Substitutions in a minibinder against a DOMON-like protein

The target is a DOMON-like domain-containing protein from a Desulfobulbaceae bacterium. Its binding site consists mostly of β-strands, with a few loop residues. The binder has 63 residues. All structures and changes in binding described here are computed, not measured.

Target sequence: MAEQFKSEDLVRSARHIFLLQRFRQEQDEDAPCLAITGSVRRQGDILFLQYRVSGDIGELVFSPPEGPGHRRHGLWQRSCFEAFLGVSGAGRYWEFNLAPCGDWNVYAFSGYREGMVEETAIGSLPTAFHVGDDEIWLDLQLDLRPLFRRGQVIEAGISAVMEHRDGGRSLWALSHQGPVADFHHRSGFQLAL

Starting binder: MLKTKKFKDKDGDPITVVFPDDFPDDKVSLYEYDDDDDDDSYFFVELKNKDGKKIIFPVVVKR

Co-folded model of the target and the binder:
């Protein structure tokens, strides 16, 4: 009946291709040579987010998936990919934690590090994690409807924590604004989606 | 701080490259190639500053 009419002329949003910057001043002289890159795009109500870590990945500590991932607190203590999605013009934001093993969490904040609670509107957050010869990568497709309305502008910060075999870790973000790494600082939510 | 530069992919769809502000805009290049056996798109980004510092990184995006 109208099956061939269901397609719509979608306005294609821009893909943002980014390079994360390592925060200097930690155990940098012992850190492996790595690059973290990726892309993000909002198309309708779906956010497509990808991270790639390339270079000396044999020096990283991570666990690959062994089954469906679970919500888990404290993922940032180990290797963890992160995204921060803020409501434009407001202090409210969400922190997404995505571990290589598939475990995840989403926290809601009412303002800078304030009012942290687990976001119950998100009950699953499946990711795909891959290991290649000289790189690892993680993909997420996120349904934004539980958190955002169509047309609402999202300010995004992108970051990662990488644990190294020597016990150190490196902190990565789109940019670093001060003398310490601070992924929650709103000035780092520099992508408009 | 970050800067952006706008490009289009082979299909004409917009791409924004996000890069550190110590690279001049006219030294940012985007290259696209397809592997017809994959459903992904492949890009290189090349950034070159005034001092000759150069970063080239591959990016794969899900179609």

Initially, binder strand 2 pairs with the target backbone at R15 and I17, while strands 4 and 5 lie against nearby side chains. Each mutant is made from and compared with the reference, the best design so far. Residues are the binder's unless labelled as the target's.

Mutant 1 carries D9→Y, I55→V and F57→M. D9 has no stable contact, I55 grazes target L19, and F57 packs against target F18, L19 and T37. Following these substitutions, predicted binding is weaker. M57 no longer reaches target F18, and D13 loses its salt bridge to target R12. Methionine may cover this patch less fully than a ring.

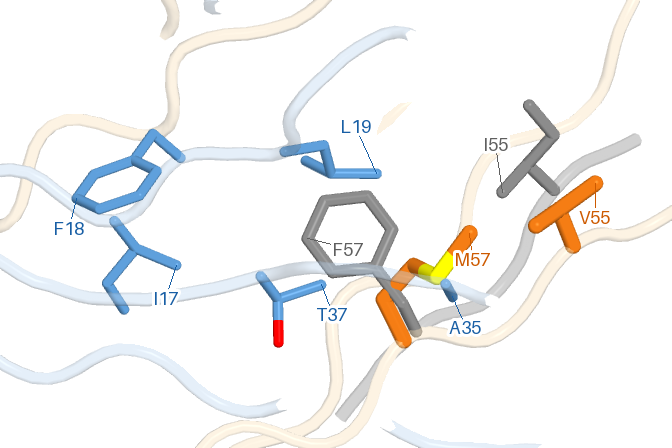
F57→M and I55→V near target F18, L19 and T37, with old side chains gray, new ones orange and target residues blue. Here and below, any dashes link polar atoms that lie close in one sampled model; the text goes by what most predictions agree on, which may be fewer bonds.

Mutant 2 carries V17→Y, V18→L, I55→V and V59→P. V18 pairs with the backbone of target I17 and contacts target H16, F18 and L191. V59 packs against target I17, while V17 and I55 make only glancing contacts. The mutant underperforms the reference in the prediction. No reliable pose emerges. Proline, lacking a backbone NH, could disrupt strand 5.

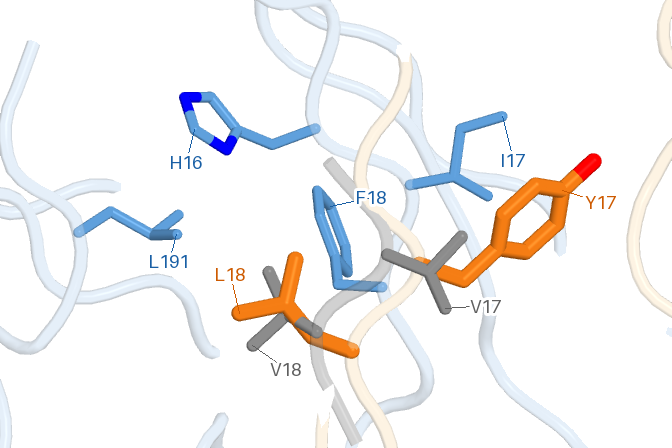
V18→L and V17→Y beside target H16, I17, F18 and L191.

Mutant 3 carries L2→T, P14→T, V60→T and K62→Q. L2 rests on target L174 and Q190, P14 and V60 form backbone hydrogen bonds to target R15 and Q50 respectively, and K62 makes little contact. Predicted binding improves, making this the reference. T2 adds a hydrogen bond to target Q190, T60 bonds to target S39, and Q62 engages target R41 and F48. The V18 backbone also pairs with target L19. These hydrogen bonds may collectively explain the gain.

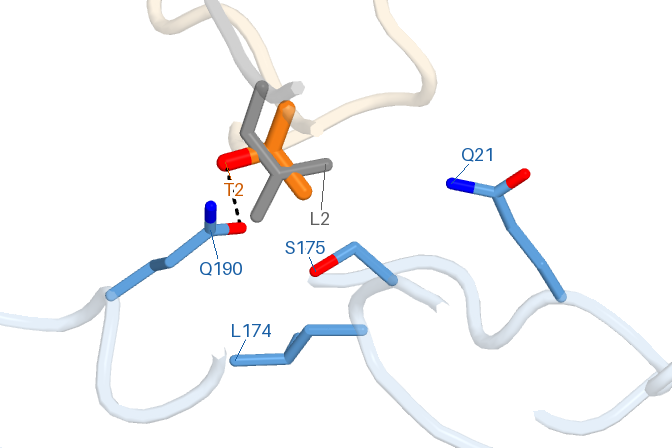
L2→T beside target L174, S175 and Q190.

Mutant 4 carries V18→M, V59→Y and T60→Q. V18 lies in the paired strand, V59 contacts target I17, and the T60 backbone bonds to target S39. This mutant is predicted to bind far less tightly than the reference. Its placement is uncertain. All three substitutions replace β-branched residues, which favor strands, with longer ones that may crowd the interface.

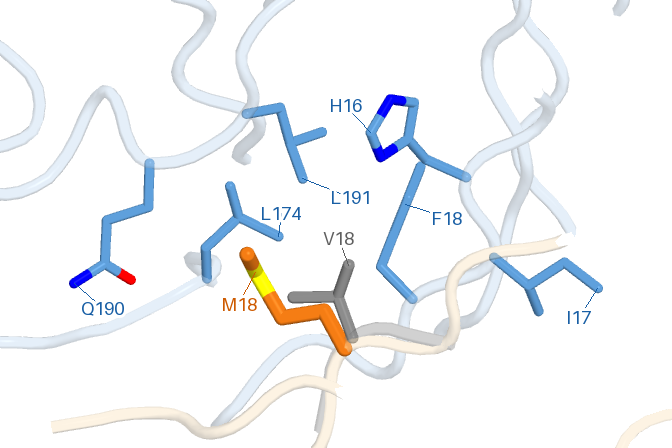
V18→M near target H16, F18 and L191.

Mutant 5 carries D9→E, V17→A, F43→L and P58→F. In the reference, D9 forms a salt bridge with target R15, V17 and F43 contact target I17, and P58 skims target T37 and R52. The prediction is a large loss. The salt bridge and I17 contacts persist, but D13 and T14 lose backbone bonds to target R15. Smaller side chains at 17 and 43 may support the paired strand less well.

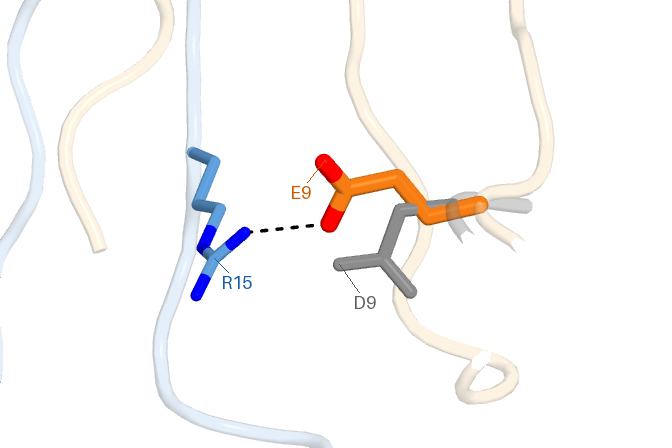
D9→E beside target R15.

Mutant 6 carries I15→L, S41→R and F57→Y. I15 lies against target R15 and I17, S41 brushes target R15, and F57 covers target I17, L19 and T37. With these substitutions, the binder is expected to bind much less tightly. It cannot be placed with confidence. The new arginine might repel target R15, or the tyrosine hydroxyl might suit the largely nonpolar patch poorly.

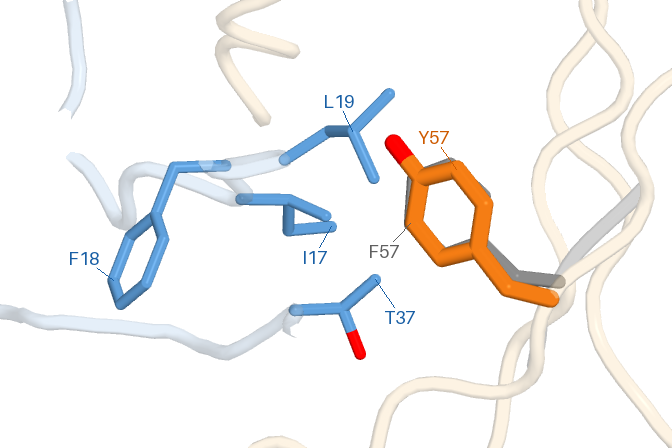
F57→Y near target I17, L19 and T37.

Mutant 7 carries D9→M, F43→L and F57→K. D9 pairs with the charge of target R15, and both phenylalanines contact target I17. Following these substitutions, modelled binding is far weaker, with no dependable pose. Removing both rings and introducing a charge probably compromises the hydrophobic contact.

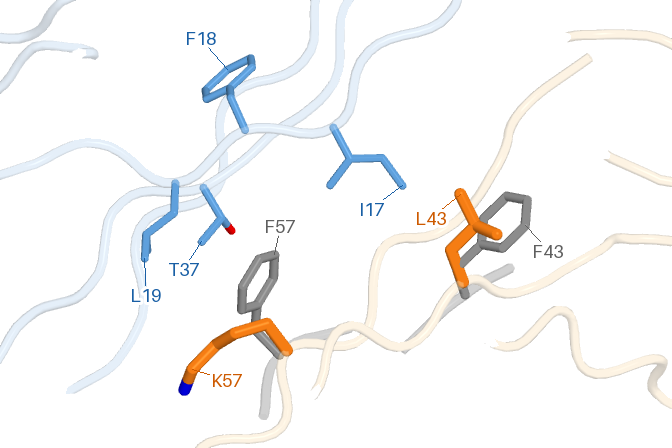
F57→K and F43→L near target I17, L19 and T37, with the mutant overlaid on the reference pose.

Mutant 8 carries D13→E, I15→A and V59→I. The D13 backbone bonds to target R15, and I15 and V59 both touch target I17. The mutant falls far short of the reference in predicted binding. Its pose is unresolved. Alanine may leave a gap at 15, while isoleucine may overfill position 59.

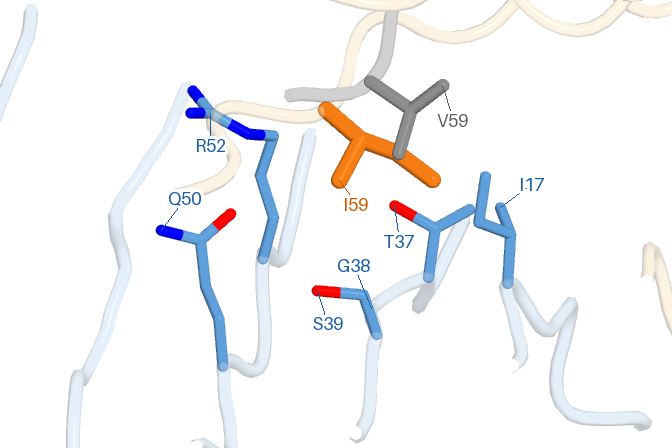
V59→I near target I17, T37 and G38.

Mutant 9 carries V18→A, S41→A and V59→I. V18 contacts target H16, F18 and L191, S41 grazes target R15, and V59 meets target I17. Predicted binding deteriorates sharply. A18 retains its backbone bonds but packs only against target F18, suggesting that strand pairing needs side-chain support. I59 additionally reaches target T37 and G38, possibly crowding them.

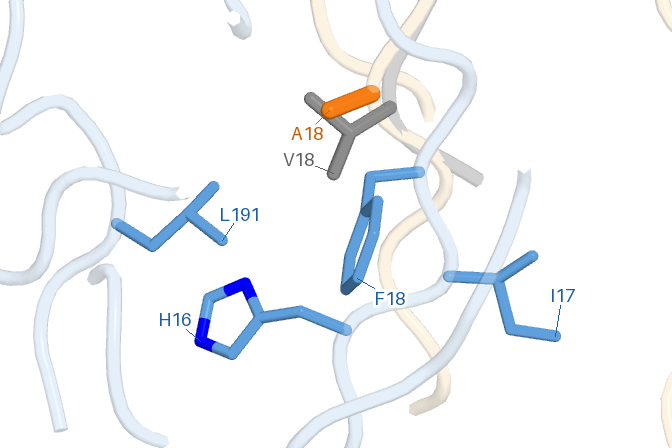
V18→A near target H16, F18 and L191.

Mutant 10 carries D13→N, T16→S, I55→Y and V59→A. D13 bonds to target R15, T16 pairs with the target strand and touches target H16, I55 has no lasting contact, and V59 meets target I17. This mutant is predicted to bind more tightly and becomes the reference. The backbone bonds persist, S16 loses its packing, and A59 still reaches target I17. The contacts do not explain the gain, although a smaller residue at 59 might ease the fit.

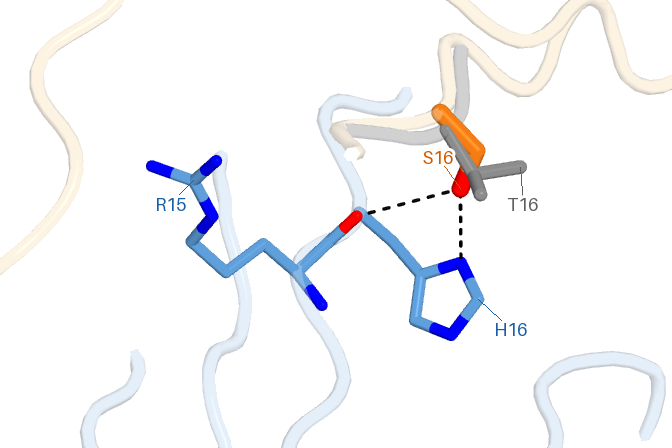
T16→S beside target R15 and H16.

Mutant 11 carries N13→D, V18→M and F57→E. N13 bonds to target R15, V18 pairs with target I17 and L19, and F57 covers target I17 and T37. The predicted result is a large loss. The binder shifts, D13 and E57 make no stable contact, and M18 reaches target L174 and Q190 but loses its bond to target L19. A carboxylate is probably a poor partner for the nonpolar surface beneath position 57.

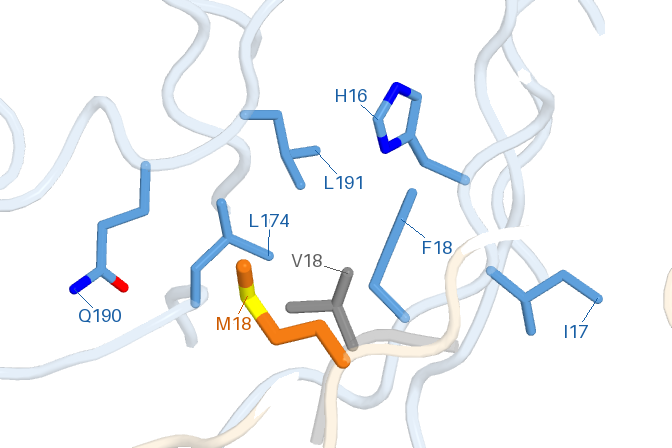
V18→M near target F18, L174, Q190 and L191.

Mutant 12 carries T2→A, N13→D, T60→P and Q62→K. The original residues hydrogen-bond to target Q190, R15, S39 and R41 respectively, with T60 also bonding to target R52. The binder is expected to bind about as tightly as the reference, which is retained. A2 bonds to target Q190 through its backbone, while the other new residues make only marginal contact. Added packing of Y55 on target L19 and F57 on target F18 may compensate.

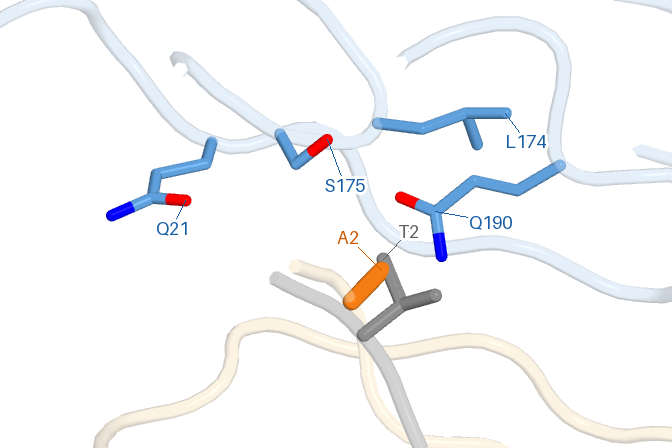
T2→A beside target L174 and Q190.

Mutant 13 carries M1→T, D9→Q, I15→W and V61→R. The M1 backbone bonds to target Q21, D9 forms the salt bridge to target R15, and I15 and V61 contact target R15 and I17. Following these substitutions, computed binding is much weaker. The pose shifts, the Q21 bond and salt bridge disappear, and R61 trades packing for a backbone bond to target Q50. W15 extends to target H16 and S39, and its bulk may displace the binder.

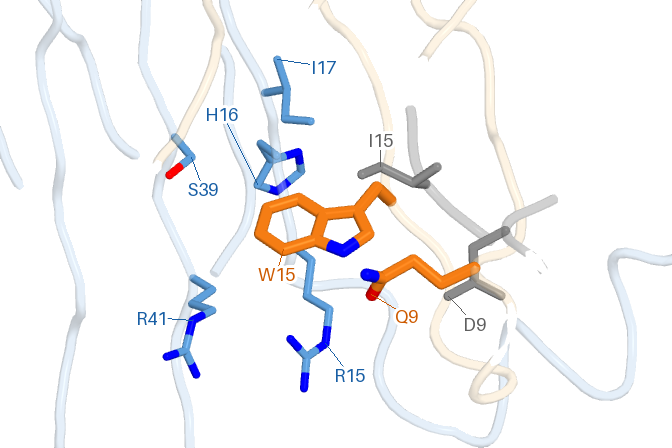
I15→W and D9→Q near target R15, H16, I17 and S39.

Mutant 14 carries D9→P, P20→F, L30→F and F43→M. D9 is salt-bridged to target R15, P20 sits against target L19 and Q21, L30 skims target I17, and F43 packs against it. In the prediction, the mutant badly underperforms the reference and has no reliable pose. Adding one proline and removing another may distort the binder's backbone.

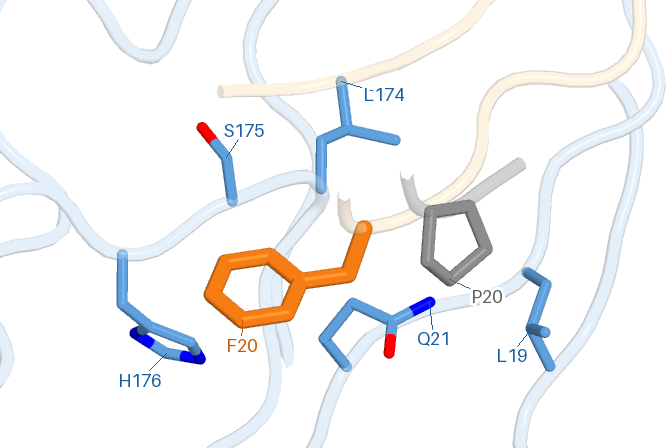
P20→F near target L19, Q21 and L174.

Mutant 15 carries P20→Y, L30→T and P58→R. P20 contacts target L19 and Q21, L30 lightly touches target I17, and P58 lies close to target T37 and R52. Predicted binding deteriorates greatly, and the pose is uncertain. As in mutant 14, an aromatic ring may not fit at 20. R58 could also repel target R52.

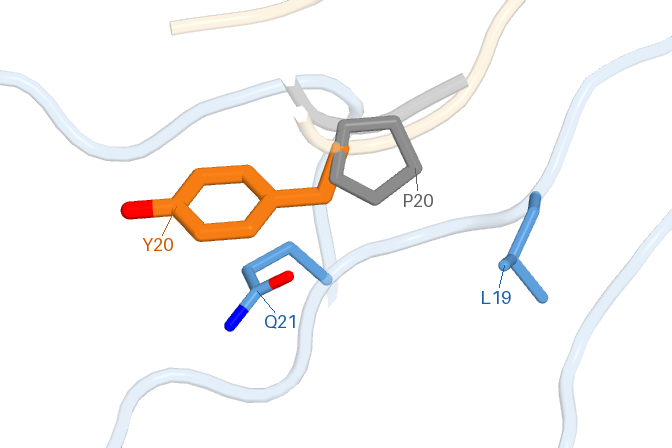
P20→Y beside target L19 and Q21.

Mutant 16 carries D22→A, F23→Y and D40→K. Neither aspartate has a stable target contact, and F23 grazes target L19. This mutant is predicted to bind more tightly and becomes the reference. The new residues make little or no contact, though K40 approaches target Q50 and D139. Elsewhere, N13, S16 and Y55 gain packing on target R15, H16 and L19 respectively, while D9 loses its salt bridge. Reduced negative charge may help near target D139, but the contacts leave the cause open.

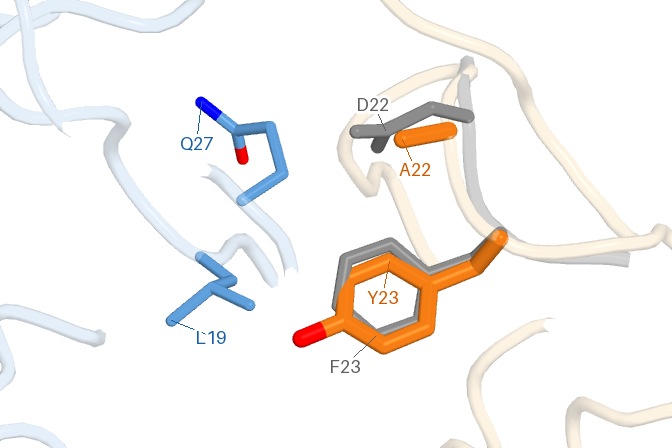
F23→Y and D22→A near target L19 and Q27.

Mutant 17 carries N13→D, A59→V, T60→P and Q62→K. N13 contacts target R15, A59 contacts target I17, T60 bonds to target S39, and Q62 engages target R41 and F48. The prediction is a large loss. D13 forms a salt bridge with target R12, but P60 and K62 lose their predecessors' bonds, and packing by I15, Y55 and V61 diminishes. Mutant 12 tolerates three of these substitutions, which casts suspicion on V59, although the backgrounds also differ elsewhere.

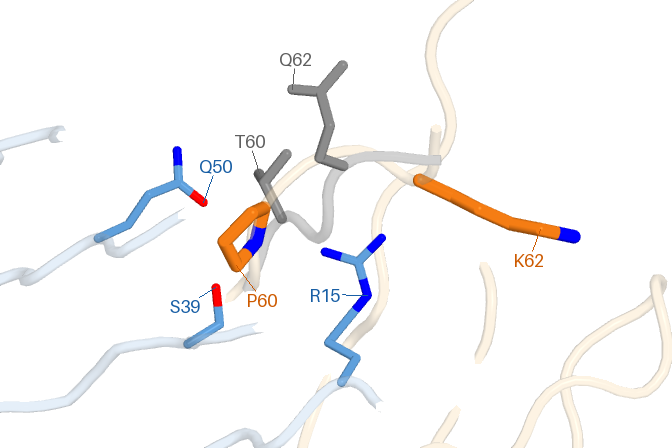
Q62→K and T60→P near target R15, S39 and Q50, with the reference overlaid on the new pose.

Mutant 16 is the best design overall, combining the substitutions of mutants 3, 10 and 16. It is predicted to bind far better than the starting binder, with a confidently modelled interface.

Final binder: MTKTKKFKDKDGNTISVVFPDAYPDDKVSLYEYDDDDDDKSYFFVELKNKDGKKYIFPATVQR

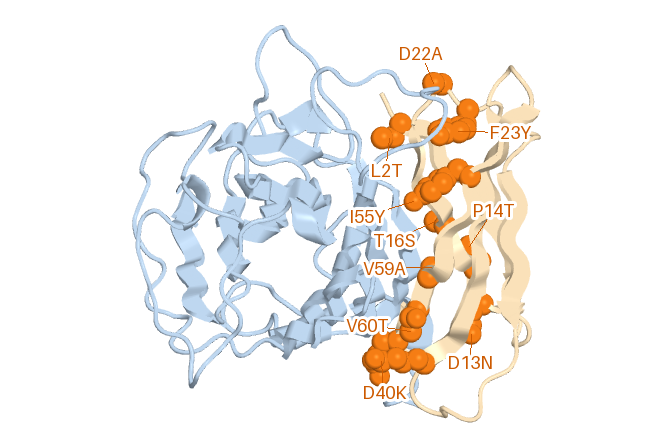
The final complex, with the target pale blue, the binder pale orange and side chains that differ from the start as orange spheres.

The predictions favor a binder that pairs its backbone with target R15, I17 and L19, here through S16 and V18, and surrounds target I17 with nonpolar side chains. The favored set is isoleucine at 15, phenylalanine at 43 and 57, a small alanine at 59 and valine at 61. Valine at 18 covers target F18 and L191, while proline at 20 and tyrosine at 55 meet target L19. At the edges, the best design uses neutral polar residues: T2 at target Q190, N13 at target R15, T60 at target S39, and Q62 at target R41 and F48. These appear more negotiable, and the salt bridges to target R12 and R15 seem dispensable.

The predictions disfavor resizing or reshaping positions 15 and 18, replacing either phenylalanine (including with a charged residue at 57), placing an aromatic ring at 20, and adding bulk at 59. Because every mutant combines several substitutions, each of these preferences remains an inference.